# Designing a minibinder against LYR motif-containing protein 5A

The target is LYR motif-containing protein 5A, with this sequence: MTNPLRGEVIRLYKNLLYLGREYPKGTAYFRERLKTAFMKNKDVTDPEKIQKLIDRGDFVIKELEALYYLRKYRAMKKRYYEPEH

The starting binder is: NEEWEEAEKKSDKLIDKRLERFGDPGEPDKIGGLSDEELEEAYEEIREKKRELVRLAKEEKEAIKEGDKEEVAELDKEGLEIYKEILEILEALQ

Computed backbone of the complex, before any changes:
Amino acid sequence: MTNPLRGEVIRLYKNLLYLGREYPKGTAYFRERLKTAFMKNKDVTDPEKIQKLIDRGDFVIKELEALYYLRKYRAMKKRYYEPEH
Amino acid sequence: NEEWEEAEKKSDKLIDKRLERFGDPGEPDKIGGLSDEELEEAYEEIREKKRELVRLAKEEKEAIKEGDKEEVAELDKEGLEIYKEILEILEALQ
């Protein structure tokens, strides 16, 4: 079955998979959870429902990006305080 | 700084909560109704606050180089406040 949103679904999956590389408790666990989530929705064929799922996935991306930035922020600032050797 | 460590722990917890609810339509499902518009507004606010954090970090780096300890302390306090505000927004969305 060809879905005009197929390219967007693939983009969404790849972006989330990439973000899983930064998950503190391990990439393998993140990937397994991501695969499970996409398999739960694999039978959705209504273009409007698929678009809604894509929009929600994009919000999840924004959420994770914000949380990962917050984790990195403190580490970045600590380098400013470090004395030279 | 224990306040920073507490904020960082909260951030980690929110990441874990999101992962536990991957693809689960149940618990944070207040995202129904008008939630798409509310989500867009919330993430726009977060993006603005992230820009402020970036600016504050740059100013703090310069203040450290100049040895302006009072400015460094004020900038660190402002950064922590904004950091907490972002966490509050994200927590409310879960």
């Amino acid at each position: 079955m060809t879905n005009p949103l197929r390219g967007e679904v693939i983009r969404l999956y790849k972006n989330l998979l990439y973000l899983g590389r930064e998950y503190p408790k391990g990439t393998a666990y993140f990937r397994e959870r991501l695969k499970t989530a996409f398999m739960k929705n694999k039978d959705v064929t209504d273009p409007e429902k698929i678009q809604k799922l894509i929009d929600r996935g994009d919000f999840v991306i924004k959420e994770l990006e914000a949380l990962y930035y917050l984790r990195k922020y403190r580490a970045m600032k600590k380098r400013y305080y470090e004395p030279e050797h | 700084n224990e306040e920073w460590e507490e904020a960082e722990k909260k951030s980690d917890k929110l990441i874990d909560k999101r992962l536990e609810r991957f693809g689960d339509p149940g618990e944070p499902d207040k995202i129904g109704g008008l939630s798409d518009e509310e989500l867009e507004e919330a993430y726009e606010e977060i993006r603005e606050k992230k820009r402020e954090l970036v600016r504050l970090a740059k100013e703090e780096k310069e203040a450290i180089k100049e040895g302006d300890k009072e400015e460094v302390a004020e900038l660190d306090k402002e950064g922590l406040e904004i950091y907490k505000e972002i966490l509050e927004i994200l927590e409310a969305l879960q």

All structures and binding outcomes here are predictions, computed from modelled interfaces rather than measured.

## Mutant 1

The starting binder is our first template, the design to beat. True or false: with E20W/S35Q/Y83W, predicted binding falls below the template's. True, so the template stays.

In the template, binder Glu20 in helix 1 has a backbone hydrogen bond with target Arg33, and loop residue Ser35 has no consistent partner. Tyr83 in helix 3 rests against target Leu70 and hydrogen-bonds to its backbone. Two bulky tryptophans may be hard to accommodate, but the mutant's placement is too uncertain to show what changes.

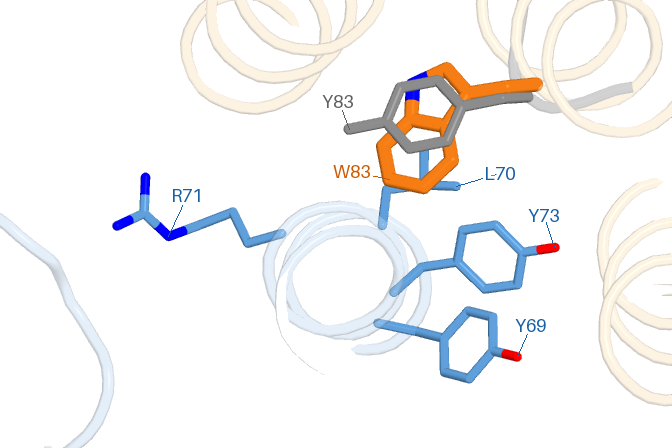
Y83W near target Tyr69, Leu70, Arg71 and Tyr73, with the mutant laid onto the template's pose (old side chain gray, new one orange, target residues blue). These views use one predicted model apiece and draw its polar contacts as dashes; only those that persist from model to model count as bonds in the text.

## Mutant 2

What does P25L/Y43F do to the interaction with the target? It tightens the predicted interaction, and this mutant becomes the template.

Where loop residue Pro25 had no lasting contact, leucine brushes target Leu53, Arg56, Gly57 and Val60. In helix 2, Phe43 keeps tyrosine's contacts with target Phe59, Lys62 and Glu63, so the hydroxyl seems dispensable. A little more nonpolar contact may explain the gain, though we cannot credit either replacement alone.

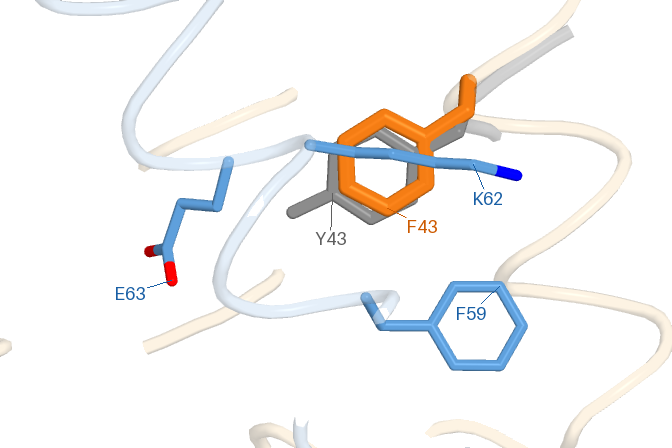
Y43F beside target Phe59, Lys62 and Glu63.

## Mutant 3

Consider F22Y/K61I/L87Y. Does it raise, lower or preserve predicted binding? It lowers it sharply, and we keep the template.

Binder Phe22 in helix 1 lies against target Phe30, Arg33, Leu34 and Leu64. Tyrosine shifts to Ala37, Phe38, Gly57 and Val60, where its hydroxyl may be poorly suited to the nonpolar surroundings. In helix 3, Tyr87 only grazes target Leu70, which leucine engaged. Ile61 in helix 2 meets target Tyr80 as lysine did.

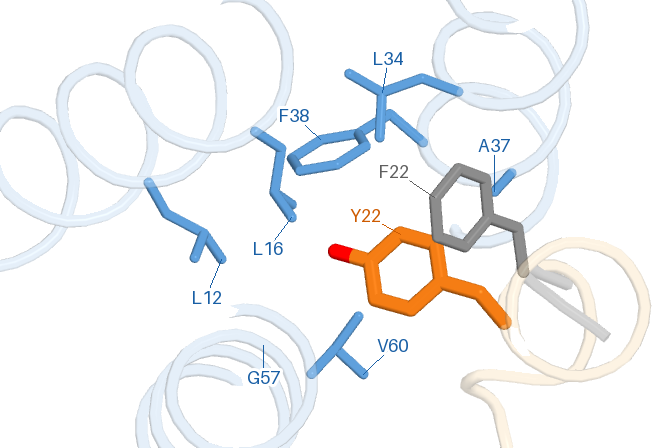
F22Y among target Leu34, Ala37, Phe38, Gly57 and Val60.

## Mutant 4

True or false: L14F/K50D/L87V leaves the binder with weaker predicted binding than the template. True, and the replacements are dropped.

Phe14 in helix 1 still touches target Leu67, and Asp50 in helix 2 still touches target Tyr69. The shorter Val87, however, scarcely reaches target Leu70. Both a larger and a smaller side chain have now weakened that contact, suggesting that leucine is a good fit.

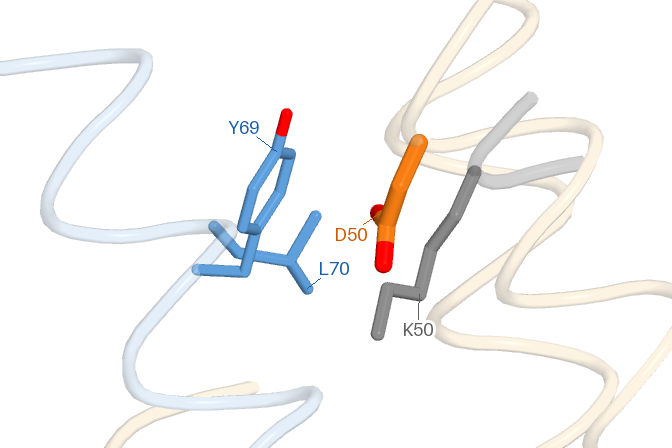
K50D beside target Tyr69 and Leu70.

## Mutant 5

How does E8F/D16A affect the interaction? It loosens the modelled interaction, so the template stands.

Both replacements remove acids from helix 1. Phe8 stays against target Arg74 but cannot form glutamate's salt bridge. Ala16 gives up aspartate's hydrogen bond to target Tyr23 and its salt bridge with Lys25. Binder Asp12 picks up a bridge to Arg74, apparently too little compensation on this positively charged surface.

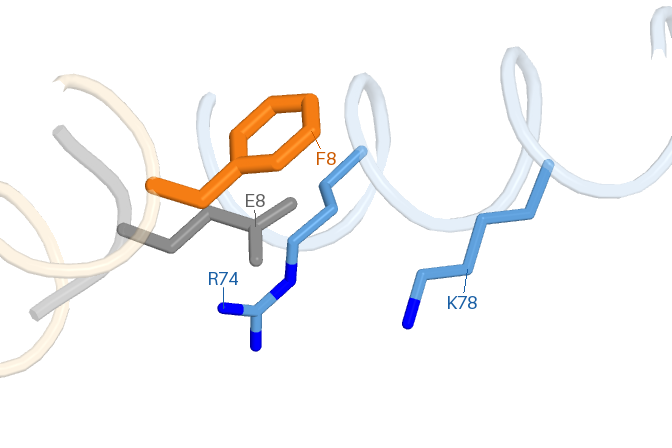
E8F beside target Arg74 and Lys78.

## Mutant 6

Consider L25F/L90S. Does predicted binding rise, fall or hold? It holds at about the same level, and the template is unchanged.

In the loop, Phe25 makes firmer contact with target Leu53 than leucine did. In helix 3, Ser90 exchanges leucine's packing against target Glu63, Ala66 and Leu67 for a hydrogen bond to Glu63. Gains and losses may cancel, or both replacements may be neutral.

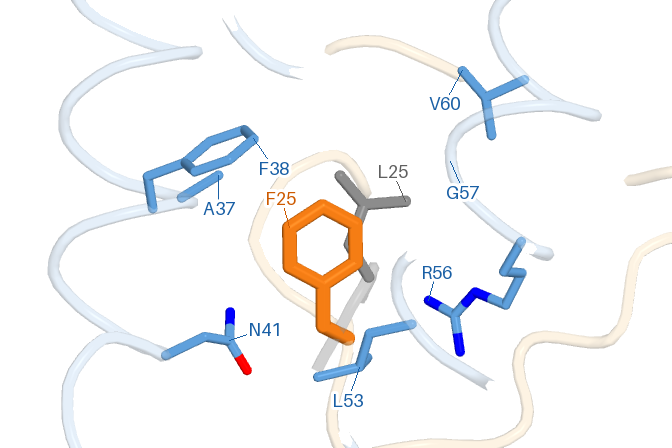
L25F near target Leu53, Arg56, Gly57 and Val60.

## Mutant 7

True or false: with L14I/E40D, the binder is no longer expected to bind as well as the template. False; it is predicted to bind about equally well, and we keep the template.

Both replacements are conservative. Ile14 remains a nonpolar partner for target Leu67, while Asp40 in helix 2 retains the negative charge and the contact with target Phe59. Small changes of shape seem tolerable here.

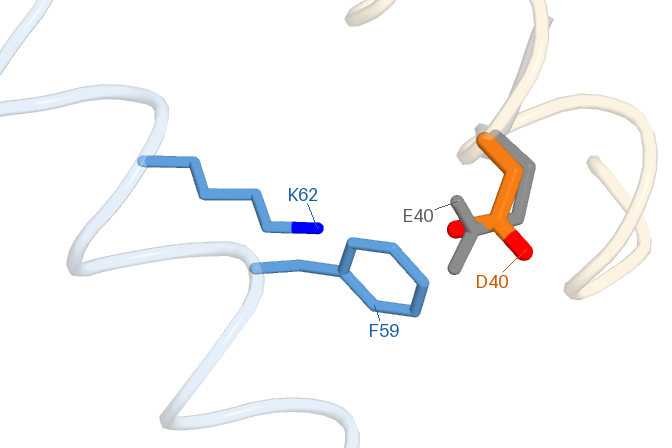
E40D beside target Phe59 and Lys62.

## Mutant 8

Say what K61P/Q94R does to the interaction. It loosens it in the prediction, and neither replacement is kept.

At the binder's C-terminus, Gln94 hydrogen-bonds to target Glu63. Arginine might seem a natural partner for that acid, yet it finds no stable contact. Pro61 still touches target Tyr80, but proline lacks the backbone hydrogen that a helix needs and may disturb helix 2.

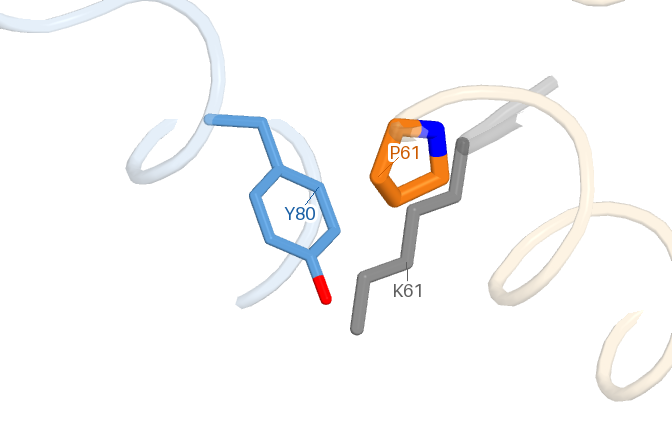
K61P beside target Tyr80.

## Mutant 9

Consider D12L/I15T/I31Q. Does it raise, lower or preserve computed binding? It roughly preserves it, so the template remains.

In helix 1, Leu12 trades a salt bridge with target Arg71 for contact with Pro24. Thr15 keeps target Tyr23 but loses Leu67 and Tyr68, which isoleucine reached. In the loop, Gln31 loses isoleucine's contact with target Val60 but adds a hydrogen bond to Arg56. These exchanges may balance out.

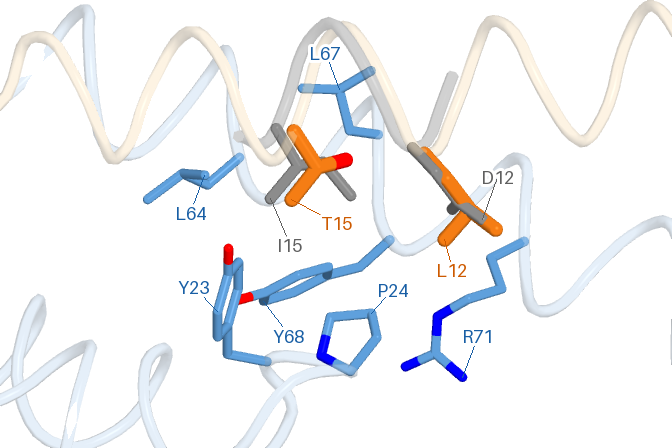
I15T and D12L near target Tyr23, Pro24, Leu67, Tyr68 and Arg71.

## Mutant 10

True or false: E40R/K50T/Y83E is predicted to bind less well than the template. True, by a wide margin, and it is set aside.

Arg40 loses contact with target Phe59 and puts a positive charge near Lys62. Thr50 still meets target Tyr69. Glu83 keeps target Leu70 but gives up tyrosine's contact with Tyr73. It gains a salt bridge to Arg74 while binder Glu8 loses its own, so the new acid may merely displace an existing partner.

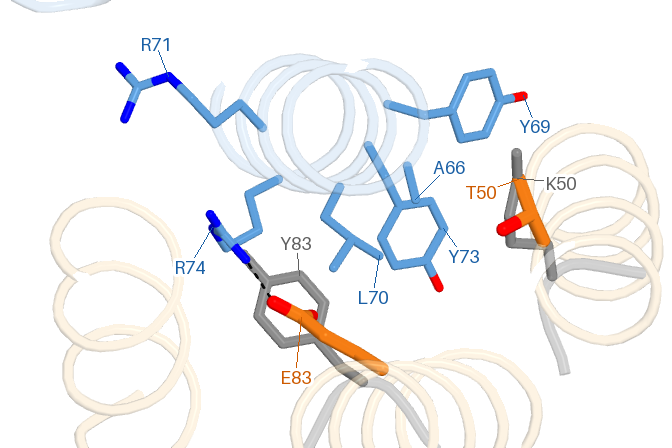
Y83E and K50T near target Tyr69, Leu70, Tyr73 and Arg74.

## Mutant 11

What does F22R/E40K/E60D do to the interaction? It greatly loosens the predicted interaction, and the template stays.

Arg22 abandons all of phenylalanine's partners and touches only target Val60; a charge is probably costly in this largely nonpolar patch. Lys40 hardly reaches target Phe59. In helix 2, the shorter Asp60 keeps glutamate's salt bridge to target Lys77 and hydrogen bond to Tyr81, but no longer nestles against either.

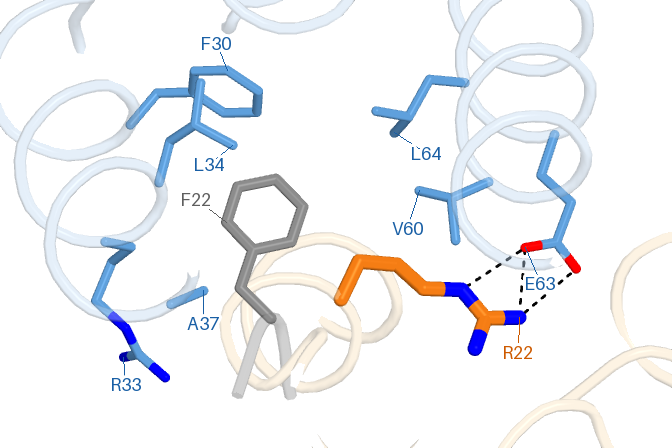
F22R near target Phe30, Arg33, Leu34, Val60 and Leu64.

## Mutant 12

Consider I15W/A57M/K61F. Does it raise, lower or preserve predicted binding? It raises it, and this mutant becomes the template.

Binder Ile15 touched target Tyr23, Leu67 and Tyr68. Tryptophan keeps these and adds Leu19, Glu22, Pro24, Leu64 and Arg71, its broad ring apparently filling space that isoleucine left open. In helix 2, Met57 extends alanine's contact with target Tyr73 to Met76 and Lys77, while Phe61 meets Tyr80 as lysine did. The added packing plausibly drives the gain, though the three replacements are not separated.

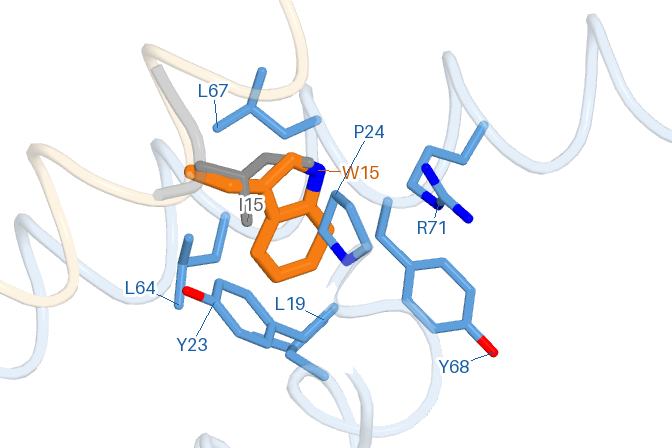
I15W among target Leu19, Tyr23, Pro24, Leu64, Leu67, Tyr68 and Arg71.

## Mutant 13

True or false: with F22L/F61K/G79D, predicted binding falls short of the template's. False; it improves, and we adopt this mutant as the template.

In helix 3, Gly79 only skimmed target Tyr73. Aspartate lies against Tyr73 and Lys77, hydrogen-bonding to the first and forming a salt bridge with the second, a likely source of the gain. Leu22 keeps target Leu16, Phe30 and Val60 while releasing Leu34 and Ala37, so this site seems not to need a ring. Position 61 returns to lysine and loses target Tyr80, evidently a dispensable contact.

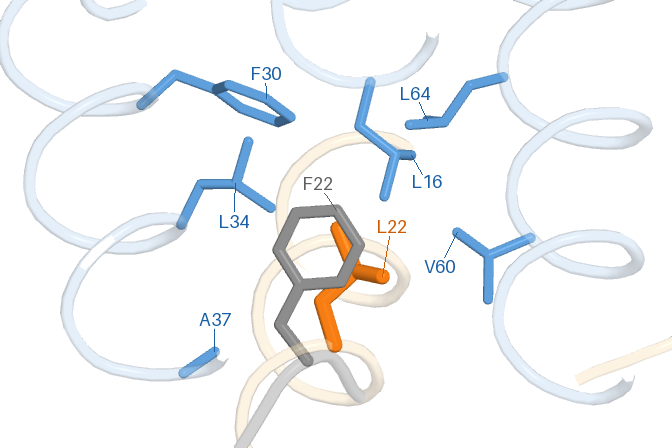
F22L among target Leu16, Phe30, Leu34, Ala37 and Val60.

## Mutant 14

Say what W15T/V54D/V72A does to the interaction. It loosens the computed interaction severely, so we keep the template.

Of tryptophan's many target partners, Thr15 retains only Tyr23. Asp54 in helix 2 gains a hydrogen bond to target Tyr69, and Ala72 in helix 3 just grazes Tyr81. Why might threonine pass in mutant 9 but not here? There it replaced isoleucine, with different accompanying changes; here it has far more packing to lose.

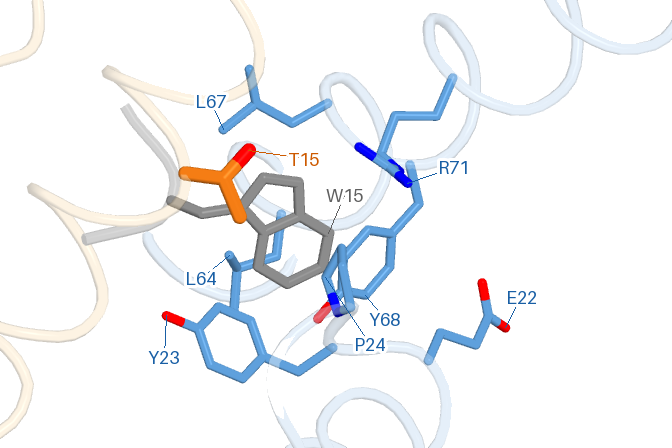
W15T near target Glu22, Tyr23, Pro24, Leu67, Tyr68 and Arg71.

## Mutant 15

Consider P28F/D79Y/L90A. Is predicted binding raised, lowered or preserved? It is lowered a great deal, and the template stands.

Loop residue Phe28 gains packing against target Arg56 and Phe59. Tyr79 stays beside target Tyr73 and hydrogen-bonds to the Tyr69 backbone, but forfeits aspartate's hydrogen bond to Tyr73 and salt bridge with Lys77. Ala90 loses all of leucine's target contacts. Since mutant 6 tolerated serine at 90, suspicion leans toward position 79, although alanine cannot make serine's hydrogen bond.

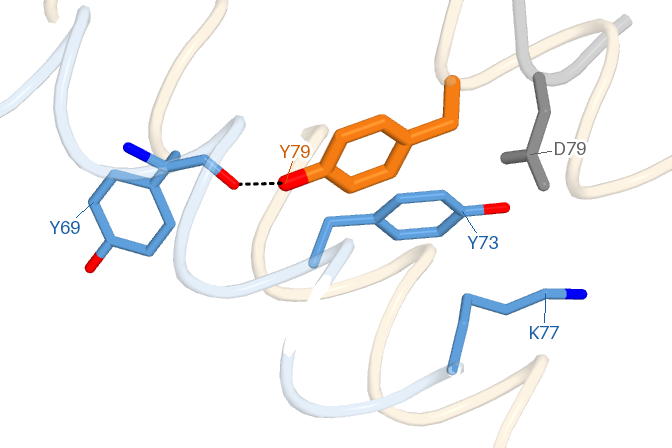
D79Y near target Tyr69, Tyr73 and Lys77.

## Mutant 16

True or false: with E27D/D29P/D76V, the binder is expected to hold the target less well than the template does. True, and the replacements are discarded.

In the loop, Asp27 preserves a backbone hydrogen bond with target Arg56, and Pro29 settles closer to that residue. In helix 3, Val76 swaps aspartate's salt bridge with target Lys77 for contact with Tyr81. Binder Trp4 and Asp79 also lose packing against Lys77, suggesting that a weaker hold on this lysine is the cost.

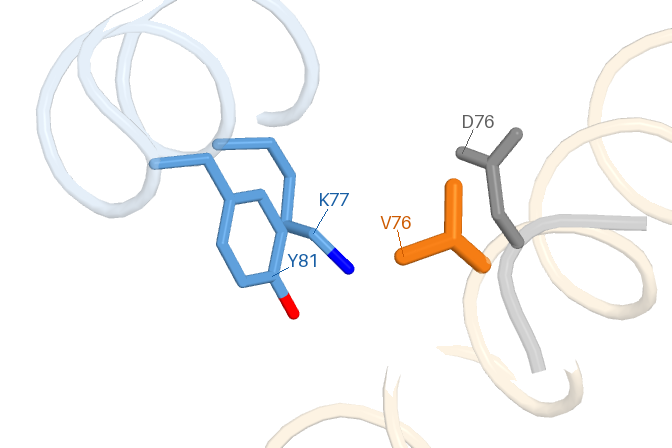
D76V beside target Lys77 and Tyr81.

## Mutant 17

What does S11N/K50Q do to the interaction? It loosens the predicted interaction, and the template stays.

In helix 1, Asn11 hydrogen-bonds to the backbone of target Leu67, which serine only brushed. Gln50 remains against target Tyr69 and adds a backbone hydrogen bond with it. Binder Asp79 loses packing against target Lys77, but the contacts do not clearly explain the decline. New hydrogen bonds need not help, since polar groups must shed water to form them.

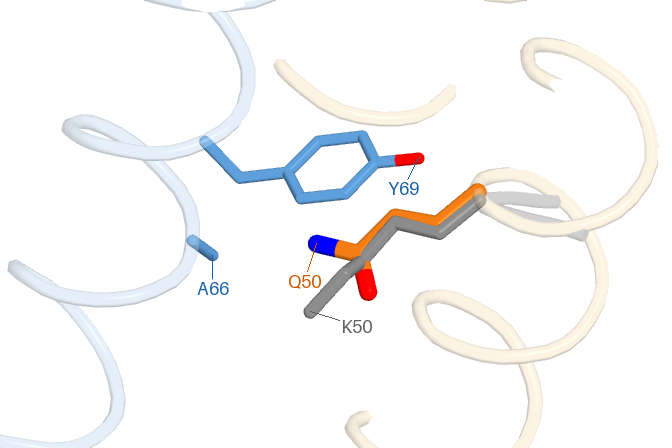
K50Q beside target Ala66 and Tyr69.

## What this target wants from a binder

The best design is mutant 13, which carries I15W/F22L/P25L/Y43F/A57M/G79D and is predicted to bind far better than the start, with a confidently modelled interface: NEEWEEAEKKSDKLWDKRLERLGDLGEPDKIGGLSDEELEEAFEEIREKKRELVRLMKEEKEAIKEGDKEEVAELDKEDLEIYKEILEILEALQ

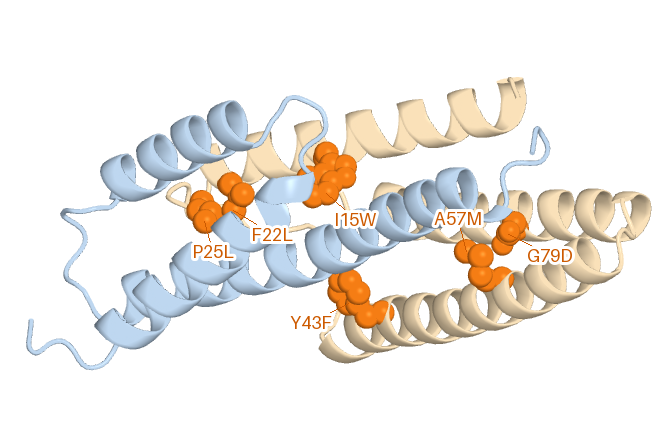
The final complex, with the target pale blue, the binder pale orange and the side chains that differ from the start as orange spheres.

Because replacements came in groups, advice on single positions is inference. The predictions favor nonpolar coverage: tryptophan at binder position 15 among target Tyr23, Leu67 and Tyr68; leucine at 22 against Leu16, Phe30 and Val60; an aromatic ring at 43 by Phe59; and methionine at 57 along Tyr73, Met76 and Lys77. Binder Tyr83 and Leu87 cover target Leu70.

They also favor acids facing the target's positive charges. Binder Glu8 pairs with target Arg74 and Lys78, Asp16 with Lys25, and Glu60, Asp76 and Asp79 with Lys77. The target's acidic Glu63 takes the opposite charge, from binder Arg18 and Arg21.

On the binder, the predictions argue against a hydroxyl or charge at 22, shrinking Trp15, a positive charge at 40, proline within helix 2, and exchanging the acids at 8, 16, 76 or 79 for uncharged side chains. Every mutant altering Lys50, Tyr83 or Leu87 also has weaker predicted binding, so these are best left in place.